The target is a CBS domain-containing protein from Haloquadratum walsbyi.

Target sequence: MSTPATYRDSTQLCLPCETVAEFRESLNEQFVITVVTGDDDCCIIGSPVEIESVTRFLVRRGVLTQ

Starting antibody Fv, numbered sequentially along each chain: VH: DVQLKQSGSSLVQPSQSLSVTCTVSGFSGPYYWDHWVRQSPGKGLEWLGVILLGDNHHYNAAFISRLSITKDNSKSQVFFKMNSLQARDTAIYYCARKDILTDEKTAMEYWGQGTSVTVSS VL: DIQVTQTPSSLSASLGGKVTITCKTSQDVKKYLAWYQHKPGKGPRLLIHYASNLQPGIPSRFSGSGSGRDYSFSISNLEPEDIATYYCLQYYSPPTFGGGTKLEIK

Folding the sequences together gives this model.
């Protein structure tokens, strides 16, 4: 299990690993984030501002729903 | 005419749990984060946590062991639960919504009317 | 976490006057700082986001400025409806409110 340890002042967005894998290179290039593999999901970790930007990036590509 | 309507005020005995429901109407965007904030006597406003897309959430570290924020998108509802209340938890509790798609740099824009919670001694 | 120091804790000012409230953060918040008005019985009202961006429908006599760790908020031409408590909020990291400023108009 590689669930991230508690990161002070950071936020995570956990998605199916298949979804994260499609965009992993783009995400790491454009945002200040860390991707860690959890039990069932892949988690994108960053500041709240970075996670908001990542969310917007993924939403605009039709990947996320509410 | 976005409205966030919160469930009514409550009197809670020590060690009991608080549950507040926030029902949203008039919001047209499909992408948003829902926050919870409280105002306690003498302390002003205090951020408690946020529910993101899906089941993703982030809680204030001081509350992480007692707090649960969940939602039901089909009913446009967000649920706040806090366990083990004590006198210091007496406050007005607010839900607030942030649109994450239309204004990249905005803050929590839409607020509920508040739910007054008194924890008796 | 990021500490936010808001000053002053209270103000008394005359109608038509001007007041300034400041917030200092323990770390650079990259202009992710908002200003709220809060009146009893109502939810907080967002006035300004991203340090200086006025919300739609808010009068231009409200203004904000700052960068880094130092931010200011001003109300000019004070009106009776401006009686409220004002809060800053940093939202660069998990949100932290300032301690608030209670404004009275004499």
């Amino acid at each position: 299990m590689s669930t991230p340890a508690t990161y002070r002042d950071s936020t995570q967005l956990c998605l199916p690993c298949e979804t994260v894998a499609e965009f992993r290179e783009s995400l790491n290039e454009q945002f200040v984030i860390t991707v860690v593999t959890g039990d069932d999901d892949c988690c994108i970790i960053g500041s709240p501002v970075e996670i908001e930007s990542v969310t917007r990036f993924l939403v605009r590509r039709g990947v996320l729903t509410q | 005419d976005v409205q966030l309507k919160q469930s009514g005020s409550s009197l809670v005995q020590p060690s009991q749990s608080l549950s507040v429901t926030c029902t949203v109407s008039g919001f047209s965007g499909p992408y948003y984060w829902d926050h919870w904030v409280r105002q306690s006597p003498g302390k002003g406003l205090e951020w408690l946590g946020v529910i993101l897309l899906g089941d993703n959430h982030h809680y204030n570290a001081a509350f992480i062991s007692r707090l649960s924020i969940t939602k039901d998108n089909s009913k446009s509802q967000v649920f706040f639960k806090m366990n083990s209340l004590q006198a210091r938890d007496t406050a007005i509790y607010y839900c607030a919504r942030k649109d994450i798609l239309t204004d990249e740099k905005t803050a929590m824009e839409y607020w509920g009317q508040g739910t007054s919670v008194t924890v008796s001694s | 976490d990021i500490q936010v120091t808001q000053t002053p804790s209270s103000l008394s000012a005359s109608l038509g006057g001007k007041v300034t409230i400041t917030c200092k953060t323990s770390q650079d918040v990259k202009k992710y700082l908002a200003w709220y008005q809060h009146k009893p019985g109502k939810g907080p009202r967002l006035l300004i986001h991203y340090a200086s961006n006025l919300q739609p429908g808010i009068p231009s006599r409200f203004s904000g400025s700052g960068s880094g760790r130092d931010y200011s908020f001003s109300i000019s031409n004070l009106e009776p409806e401006d009686i409220a408590t004002y809060y800053c909020l940093q939202y660069y990291s998990p949100p932290t409110f300032g301690g608030g400023t209670k404004l009275e108009i004499k």

All structures and outcomes here were computed by a prediction model, and none was tested experimentally.

## Round 1: light-chain Tyr91→Asn

The run began with Tyr91→Asn in light-chain CDR3. The model could not place the starting antibody reliably on the target, so the tyrosine had no assignable partners. Predicted binding stayed about the same. The smaller amide left the placement just as uncertain, and the parent was kept.

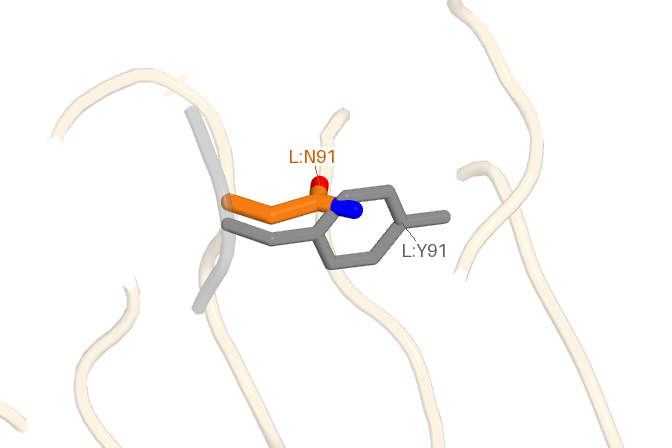
Light-chain Tyr91→Asn, with the old side chain gray and the new one orange; target residues, blue in these close-ups, are too distant to appear here. These views use one predicted model apiece and draw its polar contacts as dashes; the text counts only contacts that most of the models share.

## Round 2: heavy-chain Pro30→Asn

Pro30→Asn replaced a proline in heavy-chain CDR1, likewise without known contacts. The variant showed essentially unchanged predicted binding. Removing proline can free a backbone, but no defined complex emerged and the change was dropped.

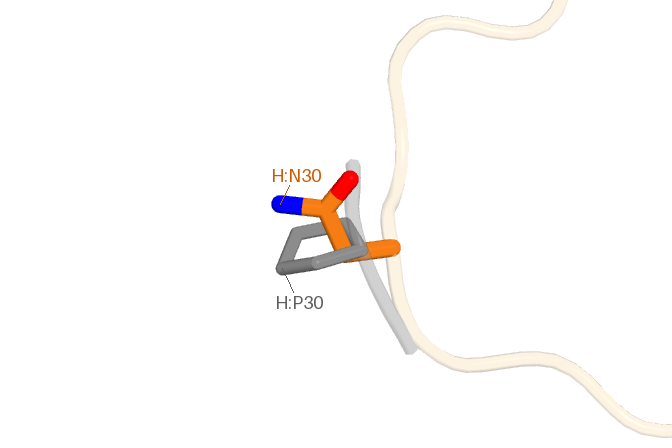
Heavy-chain Pro30→Asn, with no target residue near enough to draw.

## Round 3: light-chain Tyr32→Leu

In light-chain CDR1, Tyr32→Leu exchanged an aromatic ring of unknown role for an aliphatic side chain. The binder was computed to be on par with the parent. Its position on the target remained unresolved, and the tyrosine stayed.

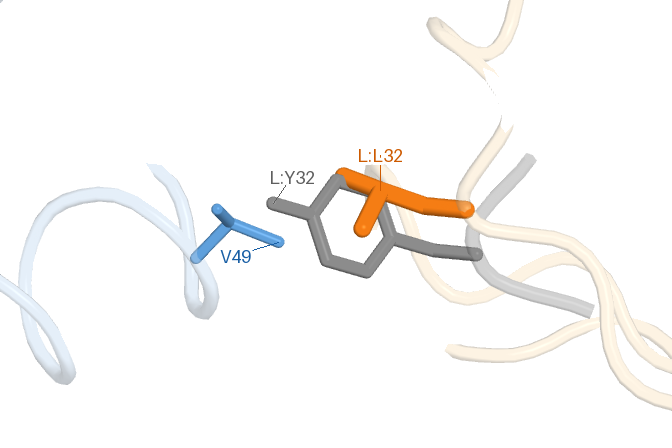
Light-chain Tyr32→Leu beside target Val49.

## Round 4: light-chain Tyr92→His

Tyr92→His put a smaller, more polar ring in light-chain CDR3, where the tyrosine's contacts were undetermined. The model saw no real difference in binding. Histidine found no dependable partner either and was not retained.

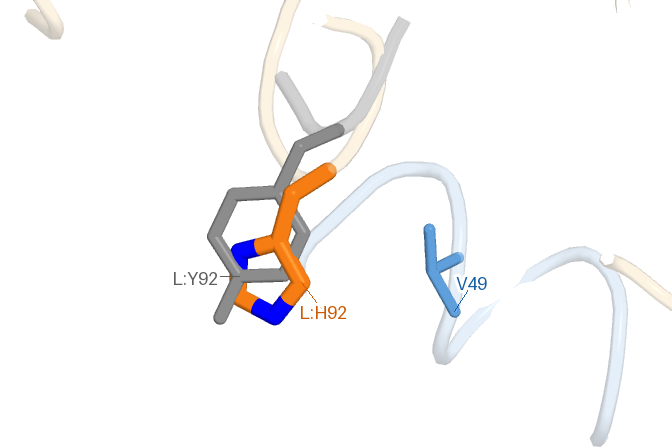
Light-chain Tyr92→His beside target Val49.

## Round 5: heavy-chain Tyr32→Ala

Tyr32→Ala removed a ring from heavy-chain CDR1 that had no established contacts. The variant's predicted binding was about the same, and the parent was kept. With neither antibody convincingly docked, this was little evidence that the ring was dispensable.

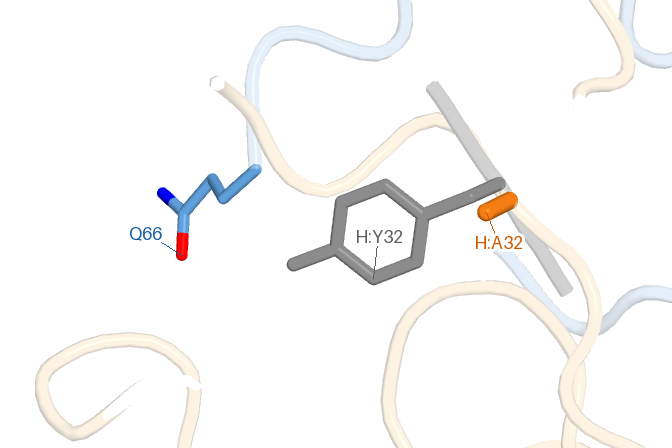
Heavy-chain Tyr32→Ala beside target Gln66.

## Round 6: heavy-chain Lys98→Tyr

At the base of heavy-chain CDR3, Lys98→Tyr replaced a positive charge, whose partners were unknown, with an aromatic ring. This binder was predicted to be looser than the parent, and the lysine stayed. Lost charge or added bulk might have been responsible, but there was no trustworthy complex to tell them apart.

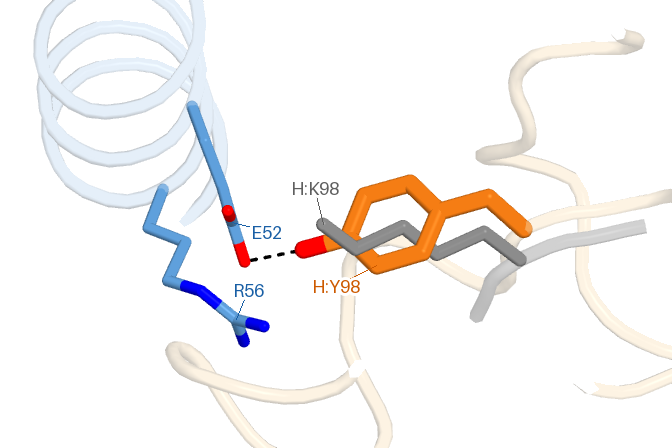
Heavy-chain Lys98→Tyr with target Glu52 and Arg56.

## Round 7: light-chain Tyr92→Ile

Tyr92→Ile tried a branched hydrophobic side chain in light-chain CDR3, where the tyrosine still had no defined contacts. According to the model, binding hardly moved. The docking remained ambiguous, and the change was set aside.

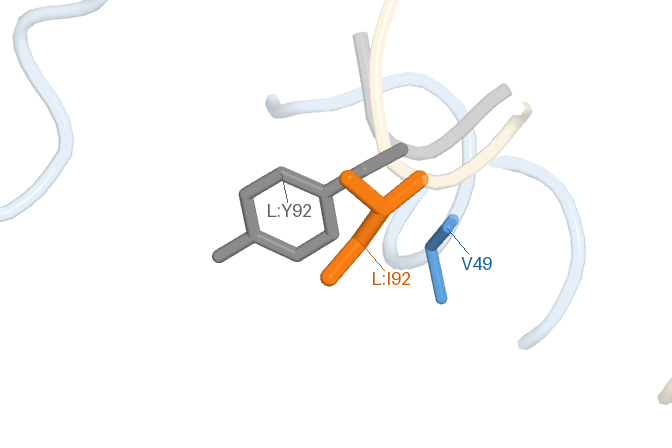
Light-chain Tyr92→Ile beside target Val49.

## Round 8: heavy-chain Trp33→Tyr

Trp33→Tyr exchanged one aromatic for another in heavy-chain CDR1, where the tryptophan had no identifiable partners. The variant showed greatly improved predicted binding and became the parent. The antibody now had a well-defined position, with Tyr33 lying against Glu52 on a target helix. Tyrosine is smaller than tryptophan and offers a hydroxyl, so it plausibly fitted this partly polar surface where the indole could not.

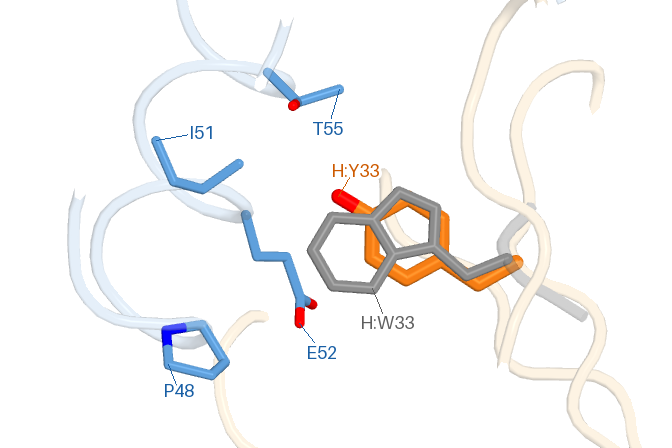
Heavy-chain Trp33→Tyr with target Pro48, Ile51, Glu52 and Thr55.

## Round 9: heavy-chain Leu101→Asp

Leu101→Asp altered a heavy-chain CDR3 residue that made a backbone hydrogen bond with target Arg60. The binder was predicted to be tighter, and the change was carried forward.

Asp101 preserved that bond while the surrounding contacts shifted. In the heavy chain, Asp103 gained a backbone hydrogen bond with target Arg56, Glu104 gave up packing against Arg56 and met target Val49, and Leu53 replaced Tyr31 against target Thr65. A carboxylate probably suited the neighborhood of two arginines better than leucine did, although Asp101 formed no salt bridge in the model.

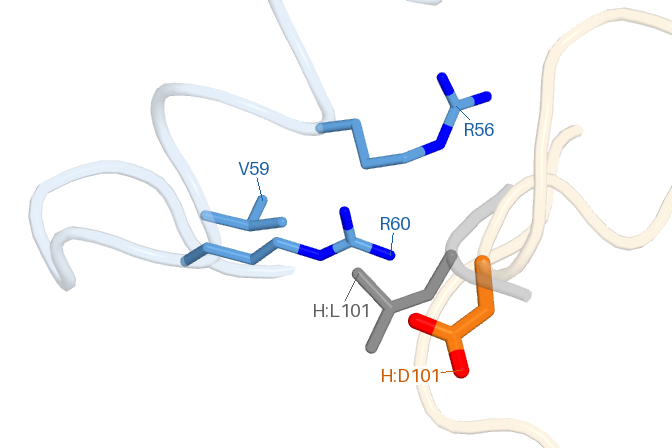
Heavy-chain Leu101→Asp with target Arg56, Val59 and Arg60.

## Round 10: light-chain Tyr92→Val

Tyr92→Val shortened a light-chain CDR3 side chain that now grazed target Pro48 and Val49. The model indicated a much weaker interface, and the change was rejected.

Valine still brushed both residues, as well as target Ser47, and the larger differences lay in the heavy chain. Tyr33 gained a hydrogen bond to target Thr55, and His58 one to the backbone of target Ser10. However, Asp101 lost its bond with Arg60, and Glu104 came away from Val49 and Glu52. The tyrosine may have helped set an orientation that kept heavy-chain CDR3 engaged. Histidine and isoleucine had seemed harmless here, but in a parent with no settled interface to disturb.

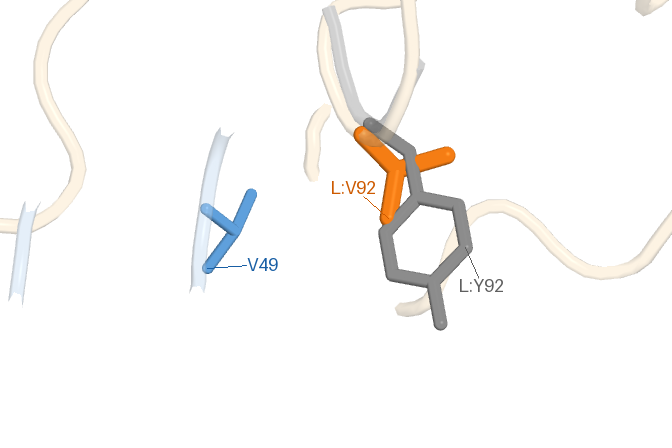
Light-chain Tyr92→Val beside target Val49.

## Round 11: light-chain Tyr32→Gln

Tyr32→Gln replaced the light-chain CDR1 ring that rested on target Val49. The variant showed sharply reduced predicted binding, and the model could no longer dock it with confidence. A flexible polar amide was presumably a poor cover for the hydrophobic valine. The earlier tolerance of leucine, seen before any stable docking, left open whether a ring was essential. Tyrosine was retained.

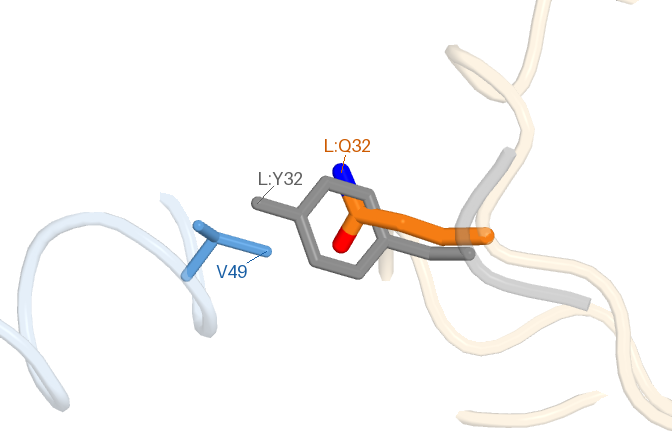
Light-chain Tyr32→Gln beside target Val49.

## Round 12: heavy-chain Gly54→Lys

Gly54→Lys added a long, charged side chain to heavy-chain CDR2, where glycine made only glancing contact with target Thr65 and Gln66. The binder was expected to be looser than the parent, so glycine stayed.

Lys54 lay against target Leu64, heavy-chain Tyr33 hydrogen-bonded to Thr55, and light-chain Pro94 met Pro48. These added contacts did not explain the decline. The loop may have needed glycine's backbone freedom, or the charge may have sat poorly beside leucine.

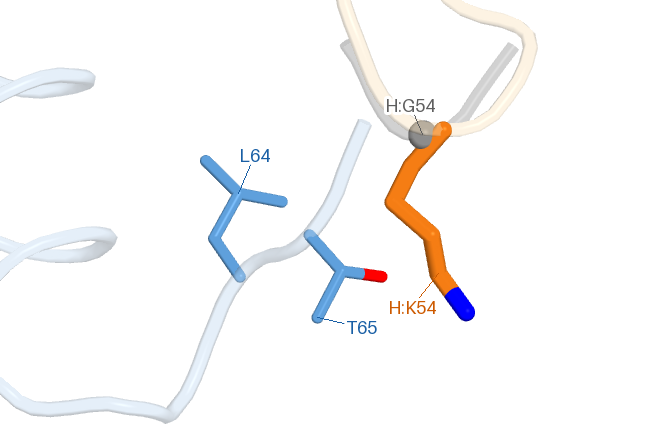
Heavy-chain Gly54→Lys with target Leu64 and Thr65.

## Round 13: light-chain Ser93→Gly

Ser93→Gly removed a small side chain in light-chain CDR3 that only skimmed target Pro48. The model predicted a stronger interface, and this variant became the parent. Glycine made the same faint contact, so the contacts offered no explanation. Extra flexibility just before light-chain Pro94 may have let the loop settle more comfortably.

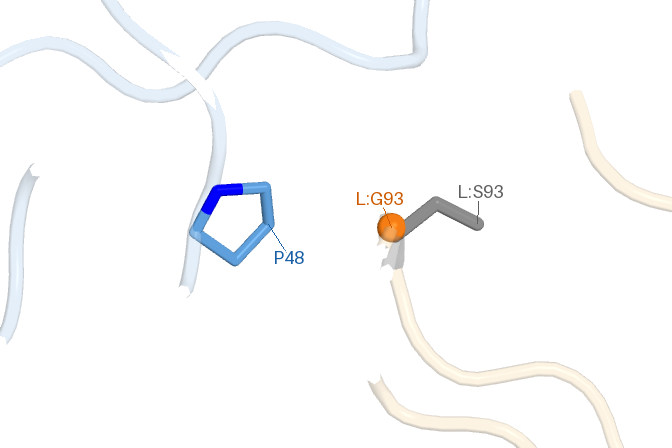
Light-chain Ser93→Gly beside target Pro48.

## Round 14: heavy-chain Pro30→Glu

Pro30→Glu introduced a charge in heavy-chain CDR1, where proline lay at the fringe of target Gln66. The variant showed about the same predicted binding and was not adopted. Glutamate remained equally peripheral, and a new hydrogen bond from heavy-chain Glu104 to target Ser53 brought no evident benefit. As with asparagine earlier, the result suggested that this position contributed little.

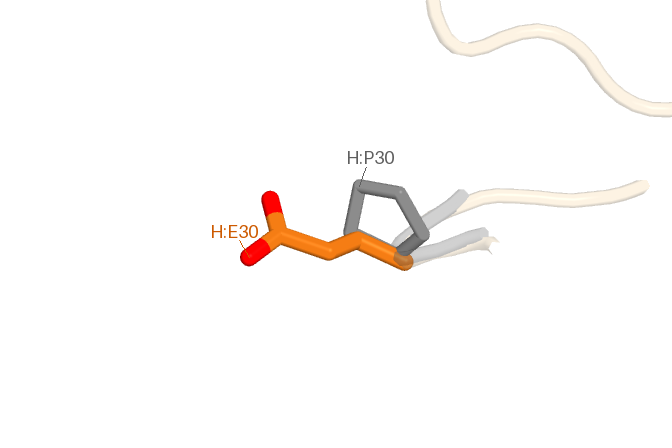
Heavy-chain Pro30→Glu, with no target residue within drawing distance.

## Round 15: heavy-chain Asn56→Ile

Asn56→Ile changed a heavy-chain CDR2 residue that leaned on target Leu13 and hydrogen-bonded to the backbone of Cys14, both in a strand. The binder was predicted to be far looser, with no reliable placement on the target, and the change was discarded. Isoleucine's side chain cannot make that hydrogen bond, and its branching may also have crowded the strand.

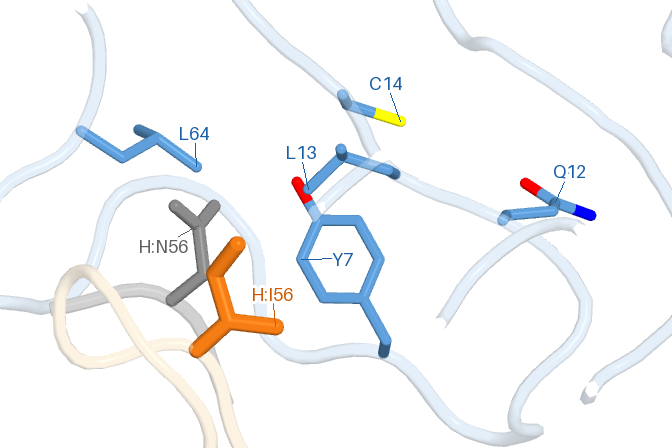
Heavy-chain Asn56→Ile with target Tyr7, Gln12, Leu13, Cys14 and Leu64.

## The resulting design and the target's preferences

The best design came from round 13 and carried heavy-chain Trp33→Tyr + heavy-chain Leu101→Asp + light-chain Ser93→Gly. It was predicted to bind far better than the start, with a confidently modelled interface.

Final sequence: VH: DVQLKQSGSSLVQPSQSLSVTCTVSGFSGPYYYDHWVRQSPGKGLEWLGVILLGDNHHYNAAFISRLSITKDNSKSQVFFKMNSLQARDTAIYYCARKDIDTDEKTAMEYWGQGTSVTVSS VL: DIQVTQTPSSLSASLGGKVTITCKTSQDVKKYLAWYQHKPGKGPRLLIHYASNLQPGIPSRFSGSGSGRDYSFSISNLEPEDIATYYCLQYYGPPTFGGGTKLEIK

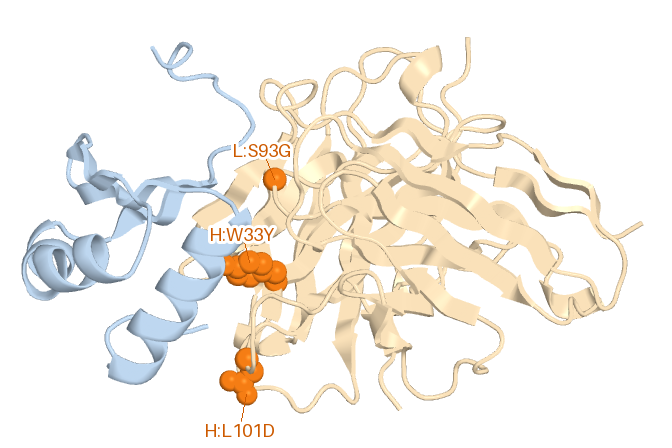
The final complex, with the target pale blue, the binder pale orange and the side chains that differ from the start as orange spheres.

The predictions favored a binder centered on the target helix running from Pro48 to Arg60. Heavy-chain position 33 was best served by tyrosine, which lay against Glu52 and hydrogen-bonded to Thr55 in the final model. Heavy-chain CDR3 matched the helix's charges: Lys98 formed a salt bridge with Glu52 and Glu104 one with Arg56, while Ile100, Asp101 and Asp103 made backbone hydrogen bonds with the two arginines. Aspartate was preferred to leucine at 101.

At the helix's beginning, the model favored light-chain Tyr32 over Val49, tyrosine at 92, and glycine at 93 beside Pro94, which contacted target Asp9 and Pro48. On the target strand, it favored the small amide of heavy-chain Asn56 against the Cys14 backbone, with heavy-chain His58 bonding to Thr11. Heavy-chain Tyr32, Leu53 and framework Asn73 held the target's C-terminal end, though their importance was not tested in a docked parent.

The predictions argued against tryptophan at heavy-chain 33, lysine at 54, isoleucine at 56 and tyrosine at 98, and against glutamine at light-chain 32 or valine at 92. They also cautioned against trusting extra contacts alone, or a substitution that seemed harmless before the antibody had a defined place on the target.